# A nanobody against a cyanobacterial Roadblock/LAMTOR2 domain protein

The starting design is a 120-residue nanobody modelled against a Roadblock/LAMTOR2 domain-containing protein from Cyanobacteriota. Every structure and every verdict on binding here comes from computation, not experiment.

Target sequence: MAINSQKIGHILQNFVTTTSDVQGAALVTPDGLPLASSLPSGMDDERVSAMSAAMLSLGERIGQELARGDIDRIYVEGNEGFSILTKCDEEAVFIVLASKAAKQGVLMLEIKRAVAELKLLLL

Starting design: QWQLVESGGGLVQAGGSLRLSCTASGFILSEYANAWYRQTAGNEREWVAFILRSGVSNYAKSVKGRFTISRDNAKNTVYLQMNSLKPEDTAVYYCATSDGKFKGGGWDHWGQGTPVTVSS

Predicted complex (target, then binder):
């Protein structure tokens, strides 16, 4: 049944529409497949999902090699904004695209709230 | 030894339905993420549907609303119910499994594939 994917999609849509300076969000499997997405027009869900899973996998490898443990979060900061990858559980990573205007403290709190809600549907 | 065997493929007219099966031996299928992929001649495999260990599933845009992935744990089998078939759905369909962890390896095990032909 696909009911949980629909509920996950609604959570993502609400997060993007109600959180200041967020431009998009997606939830992605370890195998680089989209569980759900609310991304800007012209962005490819499957491509974003594949890149995000690969990034987290490399992060996990770095964590183990450098004795930093399991990875919680990866920040990609560019001159046009941020991509923030937060590990939701063993089966999902939550990706947020934010503008340079985003206030990091507020954004982190909102991401934490969204992740908590998403985890309930992944159990 | 671990094996995945697909079945249920064949020839069907456009608008028809088929149900593909993928039965695992040597391991418990529900302890892994499961997916269906398909491949046309000269192209890379494209994902069709997946179901996670948790039971959460999703579908490629081209099949959403027409295809349903499900799992029967008693039979150690994952299914792909394909309705409202189109000629564009013609492909070899593959079943795959993964331990569902962020390790960079992709899908660990694949079946040999089952061909589906949708005639107009």
């Amino acid at each position: 049944m696909a009911i949980n994917s629909q509920k996950i999609g609604h959570i993502l849509q609400n997060f993007v529409t109600t959180t200041s300076d967020v431009q998009g969000a997606a939830l992605v499997t370890p195998d680089g497949l989209p569980l759900a997405s609310s991304l800007p027009s012209g962005m490819d869900d499957e491509r974003v999902s594949a890149m995000s899973a690969a990034m987290l996998s490399l992060g996990e490898r770095i964590g183990q090699e450098l004795a930093r443990g399991d990875i919680d979060r990866i920040y990609v900061e560019g001159n046009e904004g941020f991509s923030i990858l937060t590990k939701c559980d063993e089966e999902a990573v939550f990706i947020v695209l934010a503008s340079k205007a985003a206030k990091q403290g507020v954004l982190m709190l909102e991401i934490k709230r969204a992740v908590a809600e998403l985890k309930l549907l992944l159990l | 030894q671990w094996q995945l065997v697909e079945s249920g493929g064949g020839l069907v007219q456009a608008g028809g339905s088929l149900r593909l099966s993928c039965t695992a031996s040597g391991f418990i299928l529900s302890e892994y993420a499961n997916a269906w992929y398909r491949q046309t001649a000269g192209n890379e495999r494209e994902w069709v549907a997946f179901i996670l260990r948790s039971g959460v599933s999703n579908y490629a845009k081209s099949v959403k609303g027409r295809f349903t992935i499900s799992r029967d744990n008693a039979k150690n089998t994952v299914y792909l119910q394909m309705n409202s078939l189109k000629p564009e759905d013609t492909a070899v369909y593959y079943c795959a499994t993964s331990d569902g962890k962020f390790k960079g390896g992709g899908w660990d095990h694949w079946g040999q594939g089952t061909p589906v032909t949708v005639s107009s």

Residues are numbered sequentially along each chain, not by an antibody scheme. The nanobody sits across the target loop running from Thr29 to Pro34, against which it lays its own Trp47, Phe50, Leu52 and Trp107. Its CDR2 reaches target Glu91, part of an acidic stretch, while CDR3 extends to the target helix bearing Ala53, Leu56 and Ser57.

Each step mutates the working design, meaning the best nanobody so far, and is judged against it. Mutations carry forward only where stated.

## Step 1: G55E, S57T and F102P

Binder Gly55 and Ser57, in CDR2, only graze the target's N-terminus. Phe102, in CDR3, nestles among target Thr29, Pro30, Ala53, Leu56, Ala92 and Val93.

The variant comes out far behind in the prediction and cannot be placed reliably. Proline probably leaves this largely nonpolar patch unfilled and constrains the loop, although the CDR2 mutations may share the blame.

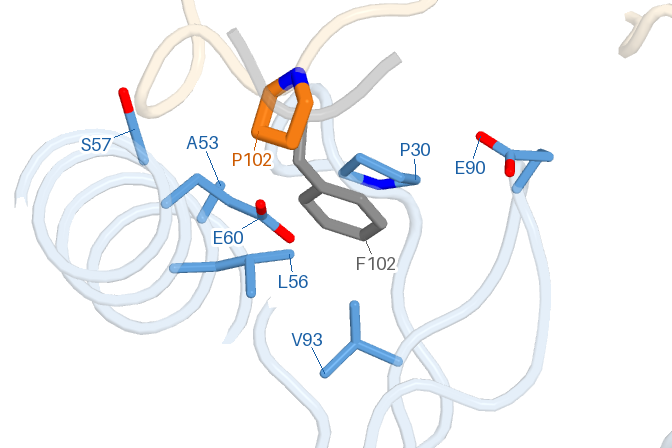
F102P beside target Pro30, Ala53, Leu56 and Val93, with the old side chain gray, the new one orange and target residues blue. Each close-up shows one of several predicted models, with close polar atoms joined by dashes; the text follows the consensus of the predictions, so the two can differ.

## Step 2: N58T and S98R

In CDR2, Asn58 hydrogen-bonds to target Ser5 and the backbone of target Pro34 and Leu35. In CDR3, Ser98 hydrogen-bonds to target Asp31.

Together these mutations are expected to hurt badly, and no dependable pose emerges. Threonine may be too short to replace the amide's bonds, and arginine too bulky for the serine's place despite a charge that complements aspartate.

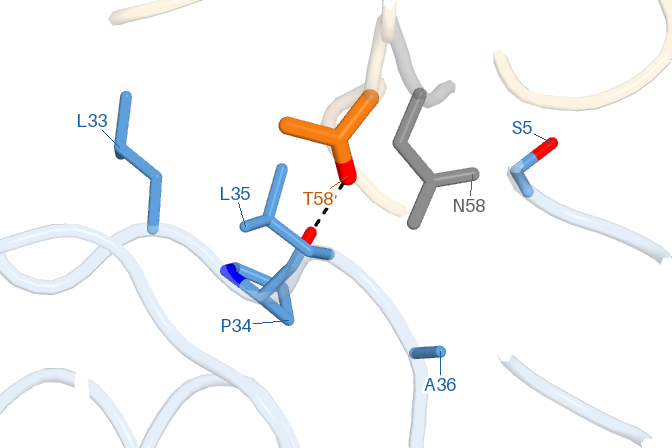
N58T with target Ser5, Pro34 and Leu35.

## Step 3: S54R and G106S

CDR2's Ser54 hydrogen-bonds to target Glu91 through both backbone and side chain, while CDR3's Gly106 brushes target Asp31.

The pair comes out ahead in the prediction, and both join the working design. Arg54 forms salt bridges with target Asp89 and Glu91, lies against target Leu122 and hydrogen-bonds to its backbone. Ser106 remains a marginal contact. Binder Phe102 gains a backbone hydrogen bond to target Ser57 and packing against target Lys87, losing target Thr29, Ala53 and Ala92. A cation plausibly suits the acidic stretch, but neither mutation is tested alone.

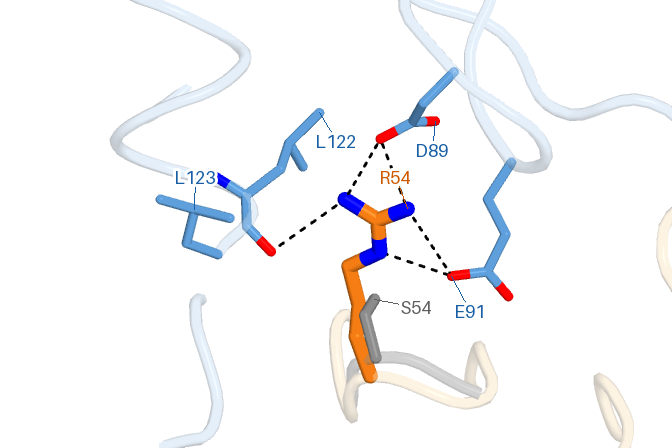
S54R with target Asp89, Glu91 and Leu122.

## Step 4: R54S, S98T and G104E

Binder Arg54 pairs with target Asp89 and Glu91. In CDR3, Ser98 bonds to target Asp31, and the Gly104 backbone to target Ser57.

The prediction puts this combination far behind, with no trustworthy placement. Besides removing the salt bridges, it adds bulk at two small hydrogen-bonding residues, which may push CDR3 off the surface.

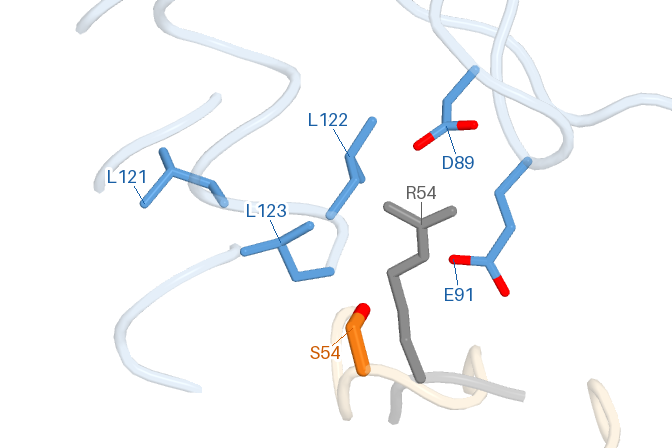
R54S near target Asp89, Glu91, Leu121 and Leu122.

## Step 5: R54S, G100P and K101R

Arg54 again starts from its salt bridges. CDR3's Gly100 and Lys101 lightly touch target Pro30, and the glycine also skims target Glu90.

This set is expected to hurt greatly, and the model finds no convincing arrangement. Proline may forbid a backbone shape that glycine allows, though its effect is not separated from the others.

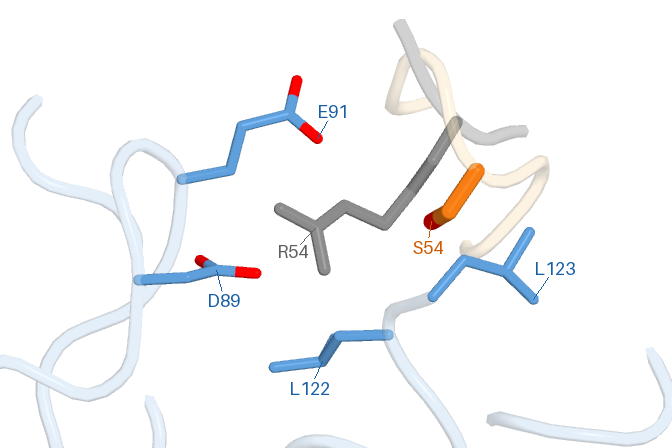
R54S alongside target Asp89, Glu91, Leu122 and Leu123.

## Step 6: G55V and S57L

Both positions lie at the rim of CDR2's contact, Gly55 grazing target Ala2 and Ile3, and binder Ser57 grazing target Ile3 and Ser5.

The variant falls far behind in the prediction, leaving its pose unresolved. Larger hydrophobic side chains may crowd the target's N-terminus, or valine may strain a turn that relies on glycine.

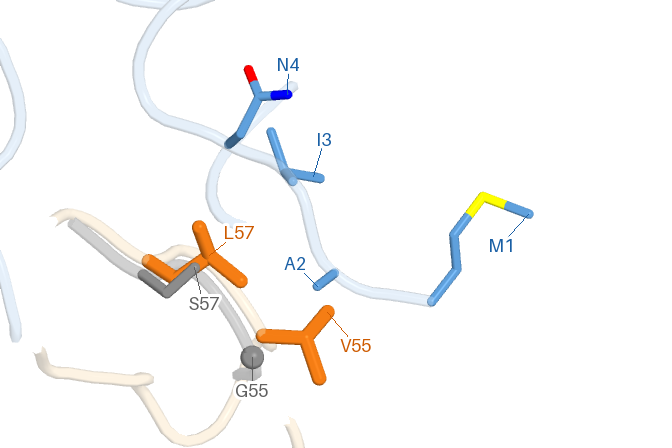
S57L and G55V with target Met1, Ala2, Ile3 and Asn4.

## Step 7: S57A and D99E

Binder Ser57 has only glancing contact with target Ile3 and Ser5, and CDR3's Asp99 has no lasting partner on the target.

These mutations are expected to hurt. Ala57 still skims target Ser5 and Glu99 finds no partner, but binder Arg53 loses a salt bridge to target Glu90. That suggests an indirect shift in the loops, which either mutation could cause.

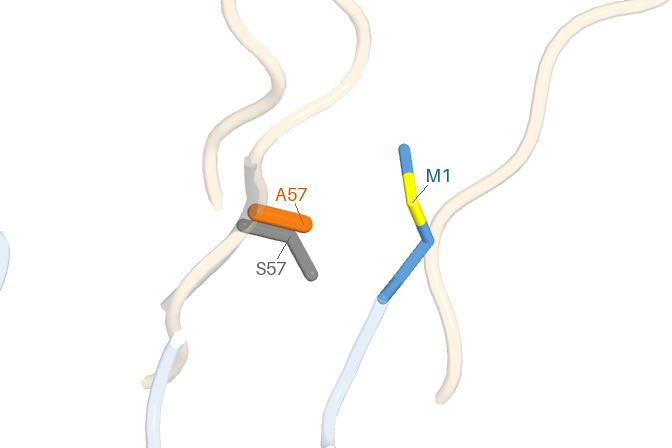
S57A with target Met1.

## Step 8: E31K and S57A

Glu31, in CDR1, makes no persistent target contact, and binder Ser57 sits at the fringe near target Ile3 and Ser5.

In the prediction, the pair comes out behind. Lys31 also stays clear of the target, and Ala57 keeps the serine's faint contacts. Nothing in these contacts explains the loss.

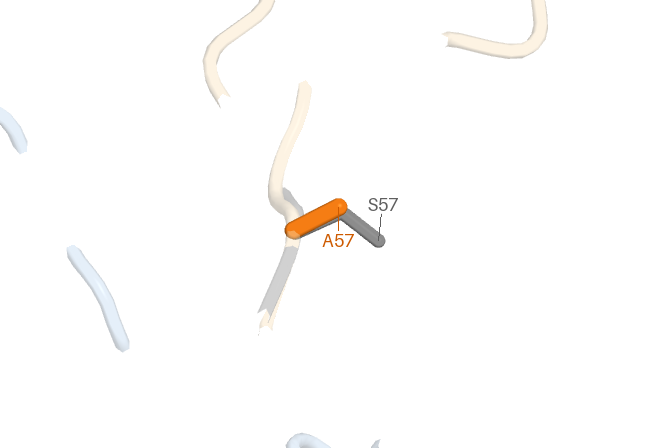
S57A, with no target residue close enough to be drawn.

## Step 9: G100A, K103R and G104L

All three lie in CDR3. Gly100 skims target Pro30 and Glu90, Lys103 skims target Pro30 and Ser57, and the Gly104 backbone hydrogen-bonds to that same serine.

The trio is expected to hurt severely, and it yields no reliable complex. The glycines flanking binder Phe102 may supply the flexibility and clearance needed to seat its ring.

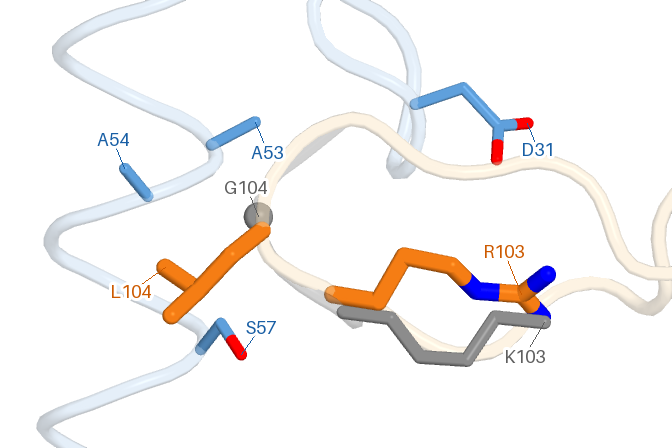
G104L and K103R with target Asp31, Ala53, Ala54 and Ser57.

## Step 10: N58E and G105Y

Binder Asn58 bonds to the backbone of target Pro34 and Leu35. CDR3's Gly105 brushes target Pro30, Asp31, Gly32 and Ala53.

This design lands far behind in the prediction, without a credible pose. Unlike asparagine, a charged glutamate side chain cannot donate hydrogen bonds to backbone carbonyls, and the tyrosine may also lack room.

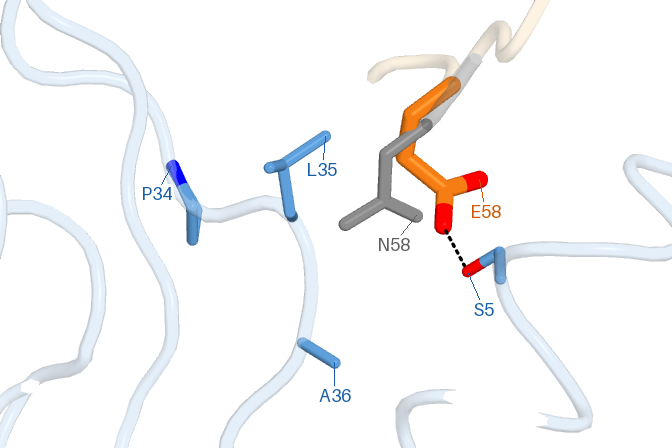
N58E with target Ser5, Pro34, Leu35 and Ala36.

## Step 11: E31K, Y32R and S57A

Neither Glu31 nor Tyr32 of CDR1 engages the target steadily, and binder Ser57 just reaches target Ile3 and Ser5.

The combination is expected to help, and all three mutations enter the working design. Lys31 and Arg32 make no lasting contact, and Ala57 grazes target Ser5. Binder Phe102, however, regains target Thr29 and Ala53 and adds target Glu90. Only Y32R distinguishes this variant from step 8, so it earns the credit in this background. It presumably acts indirectly, by repositioning CDR3 or adding positive charge opposite an acidic surface.

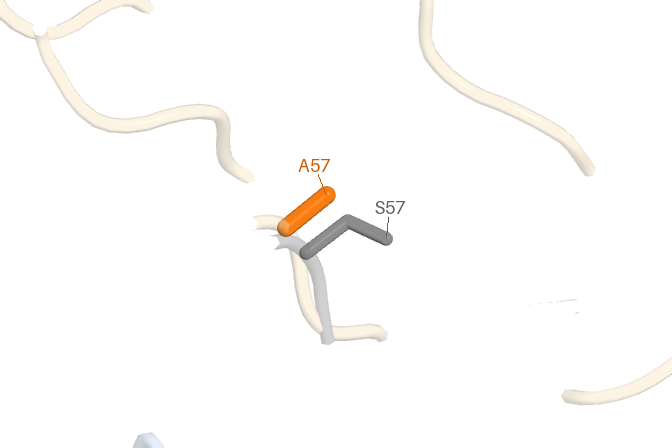
The S57A site, with no target residue within drawing range.

## Step 12: R54S and K101R

Binder Arg54 engages target Asp89, Glu91 and Leu122, while Lys101 brushes target Pro30 and Glu90.

The prediction is about level, so the working design stays. Ser54 restores the hydrogen bonds to target Glu91, and Arg101 rests against target Glu90. Binder Ser106 gains a hydrogen bond to target Asp31 as Trp107 loses target Leu33. The salt bridges thus appear replaceable, which casts suspicion on G100P in step 5, albeit in a different background.

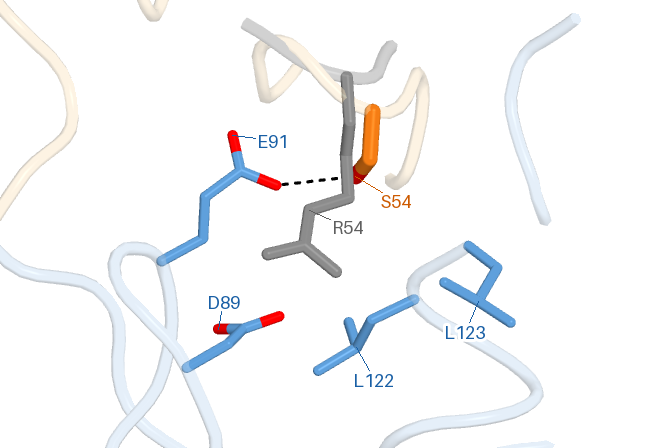
R54S with target Asp89, Glu91 and Leu122.

## Step 13: R54S and G105R

Binder Arg54 still bridges target Asp89 and Glu91, and Gly105 now touches only target Asp31, faintly.

This pair comes out ahead in the prediction and is carried forward. As in step 12, binder Ser54 bonds to target Glu91, Ser106 bonds to target Asp31, and Trp107 leaves target Leu33. Arg105 has no steady partner, so the contacts do not account for the advantage. Longer-range attraction to the acidic target is one possibility.

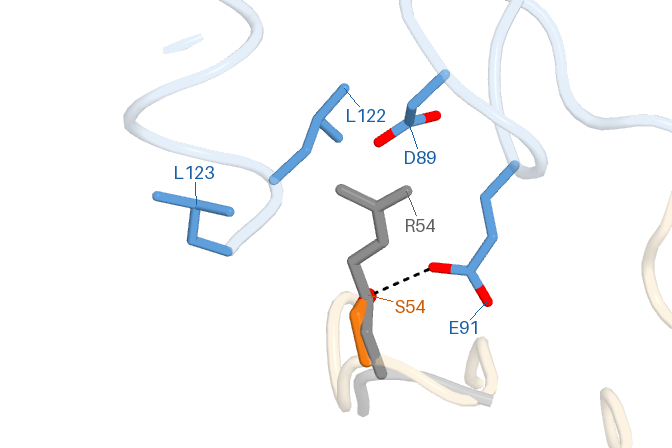
R54S beside target Asp89, Glu91, Leu122 and Leu123.

## Step 14: A33S and F102N

CDR1's Ala33 grazes target Asp31. Binder Phe102 lies against target Thr29, Pro30, Ala53, Leu56, Glu90, Ala92 and Val93, with its backbone bonded to target Ser57.

The mutations are expected to hurt a great deal. Asn102 packs only against target Pro30 and Lys87. Ser33 gains a hydrogen bond to target Glu91, but binder Ser54 loses its own, and Leu52 leaves target Thr29. A small polar amide is probably a poor substitute for the ring, although A33S may contribute.

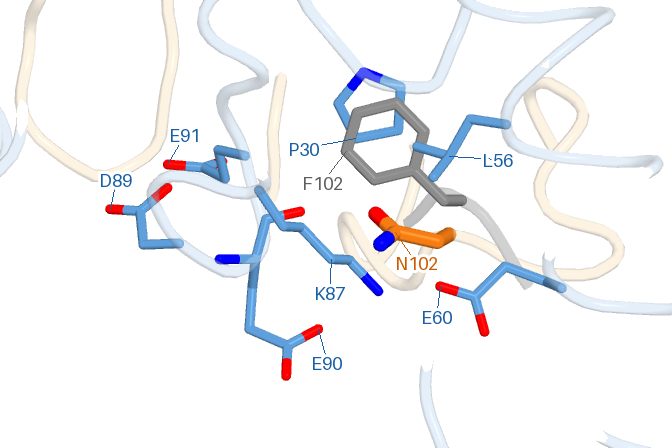
F102N with target Pro30, Leu56, Lys87 and Glu90.

## Step 15: N58I and S98R

Binder Asn58 hydrogen-bonds to target Ser5, Pro34 and Leu35, and Ser98 to target Asp31.

The variant trails far behind in the prediction and has no dependable placement. Isoleucine's side chain cannot make the amide's bonds. Because S98R also appears in step 2, however, the arginine could explain both losses.

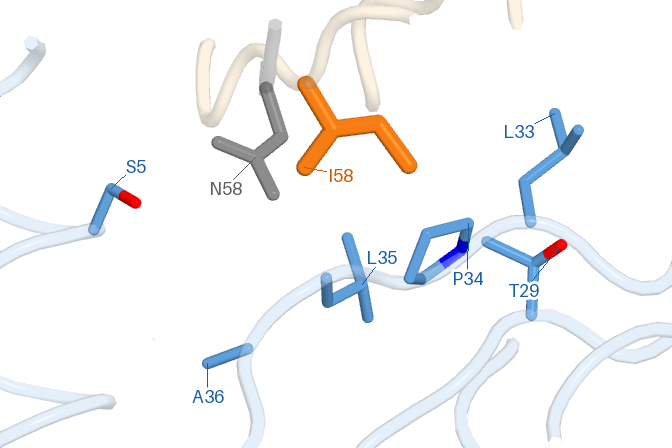
N58I with target Ser5, Leu33, Pro34 and Leu35.

## Step 16: K101R and F102N

Binder Lys101 skims target Pro30 and Glu90, while Phe102 fills the patch between target Pro30, Leu56 and Val93.

The prediction places this pair far behind. Arg101 forms a salt bridge with target Glu90, and Asn102 bonds to the backbone of target Asp89 and Glu90, but the nonpolar packing is gone. Three CDR2 residues, Leu52, Ser54 and Asn58, also lose contacts. Read with step 14, this suggests that new polar bonds do not repay the loss of the ring.

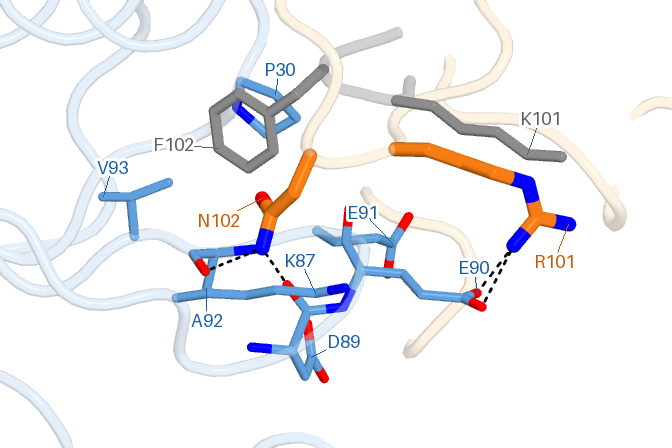
F102N and K101R with target Pro30, Lys87, Asp89 and Glu90.

## Step 17: K31E, K101R and S106G

Binder Lys31 has no regular target partner, Lys101 brushes target Pro30 and Glu90, and Ser106 hydrogen-bonds to target Asp31.

Together they are expected to hurt. Glu31 stays out of contact, Arg101 remains marginal, and Gly106 merely grazes the aspartate. Both the missing hydroxyl and the reduced positive charge are plausible causes.

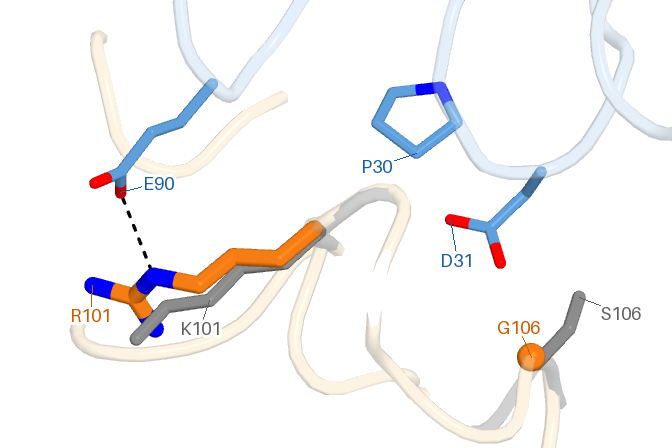
K101R and S106G with target Pro30, Asp31 and Glu90.

## Step 18: G55A and S98T

Binder Gly55 lightly touches target Met1, and Ser98 hydrogen-bonds to target Asp31. Each mutation adds one methyl group.

The variant comes out far behind in the prediction. Ala55 keeps the faint contact, but Thr98 no longer engages the target. Binder Leu52, Ser54 and Asn58 lose contacts with target Thr29, Glu91 and Ser5, respectively. Either methyl might disturb a close fit enough to shift CDR2.

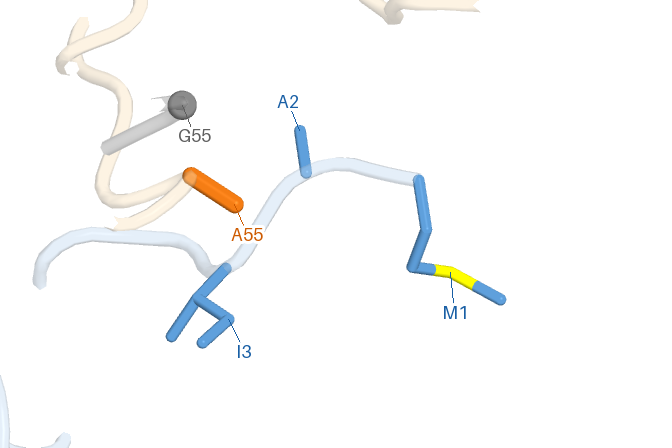
G55A with target Met1, Ala2 and Ile3.

## The final design

The best design overall is that of step 13, carrying E31K, Y32R, S57A, G105R and G106S, with position 54 back at serine. It comes out far ahead of the start in the prediction, though its modelled interface is only moderately confident.

Final sequence: QWQLVESGGGLVQAGGSLRLSCTASGFILSKRANAWYRQTAGNEREWVAFILRSGVANYAKSVKGRFTISRDNAKNTVYLQMNSLKPEDTAVYYCATSDGKFKGRSWDHWGQGTPVTVSS

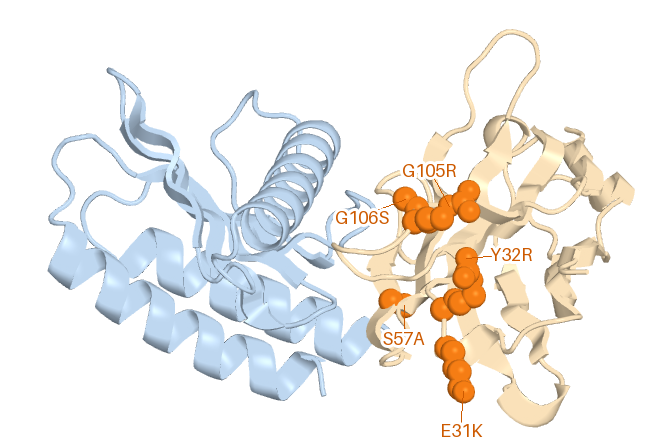
The final complex, with the target pale blue, the binder pale orange and side chains that differ from the start as orange spheres.

## What this target wants from a binder

The predictions favor an aromatic anchor at binder position 102, filling the patch around target Pro30, Ala53, Leu56 and Val93. Every variant with proline or asparagine there falls far behind. Binder Trp47, Phe50, Leu52 and Trp107 cover the target's Thr29 to Pro34 loop, and Arg53 pairs with target Glu91, though none of these is varied.

Around this core, the predictions favor compact hydrogen-bonding side chains: Asn58 against the backbone of target Pro34 and Leu35, and Ser98 and Ser106 against target Asp31. Position 54 can meet target Glu91 with either serine or arginine. Positive residues at the periphery accompany the gains, with the clearest evidence for binder Arg32.

The changes to avoid are replacing binder Phe102 or Asn58, enlarging Ser98, and substituting glycines 55, 100 or 104. These always occur alongside other mutations, so individual blame is uncertain, but every design containing one is predicted to do far worse.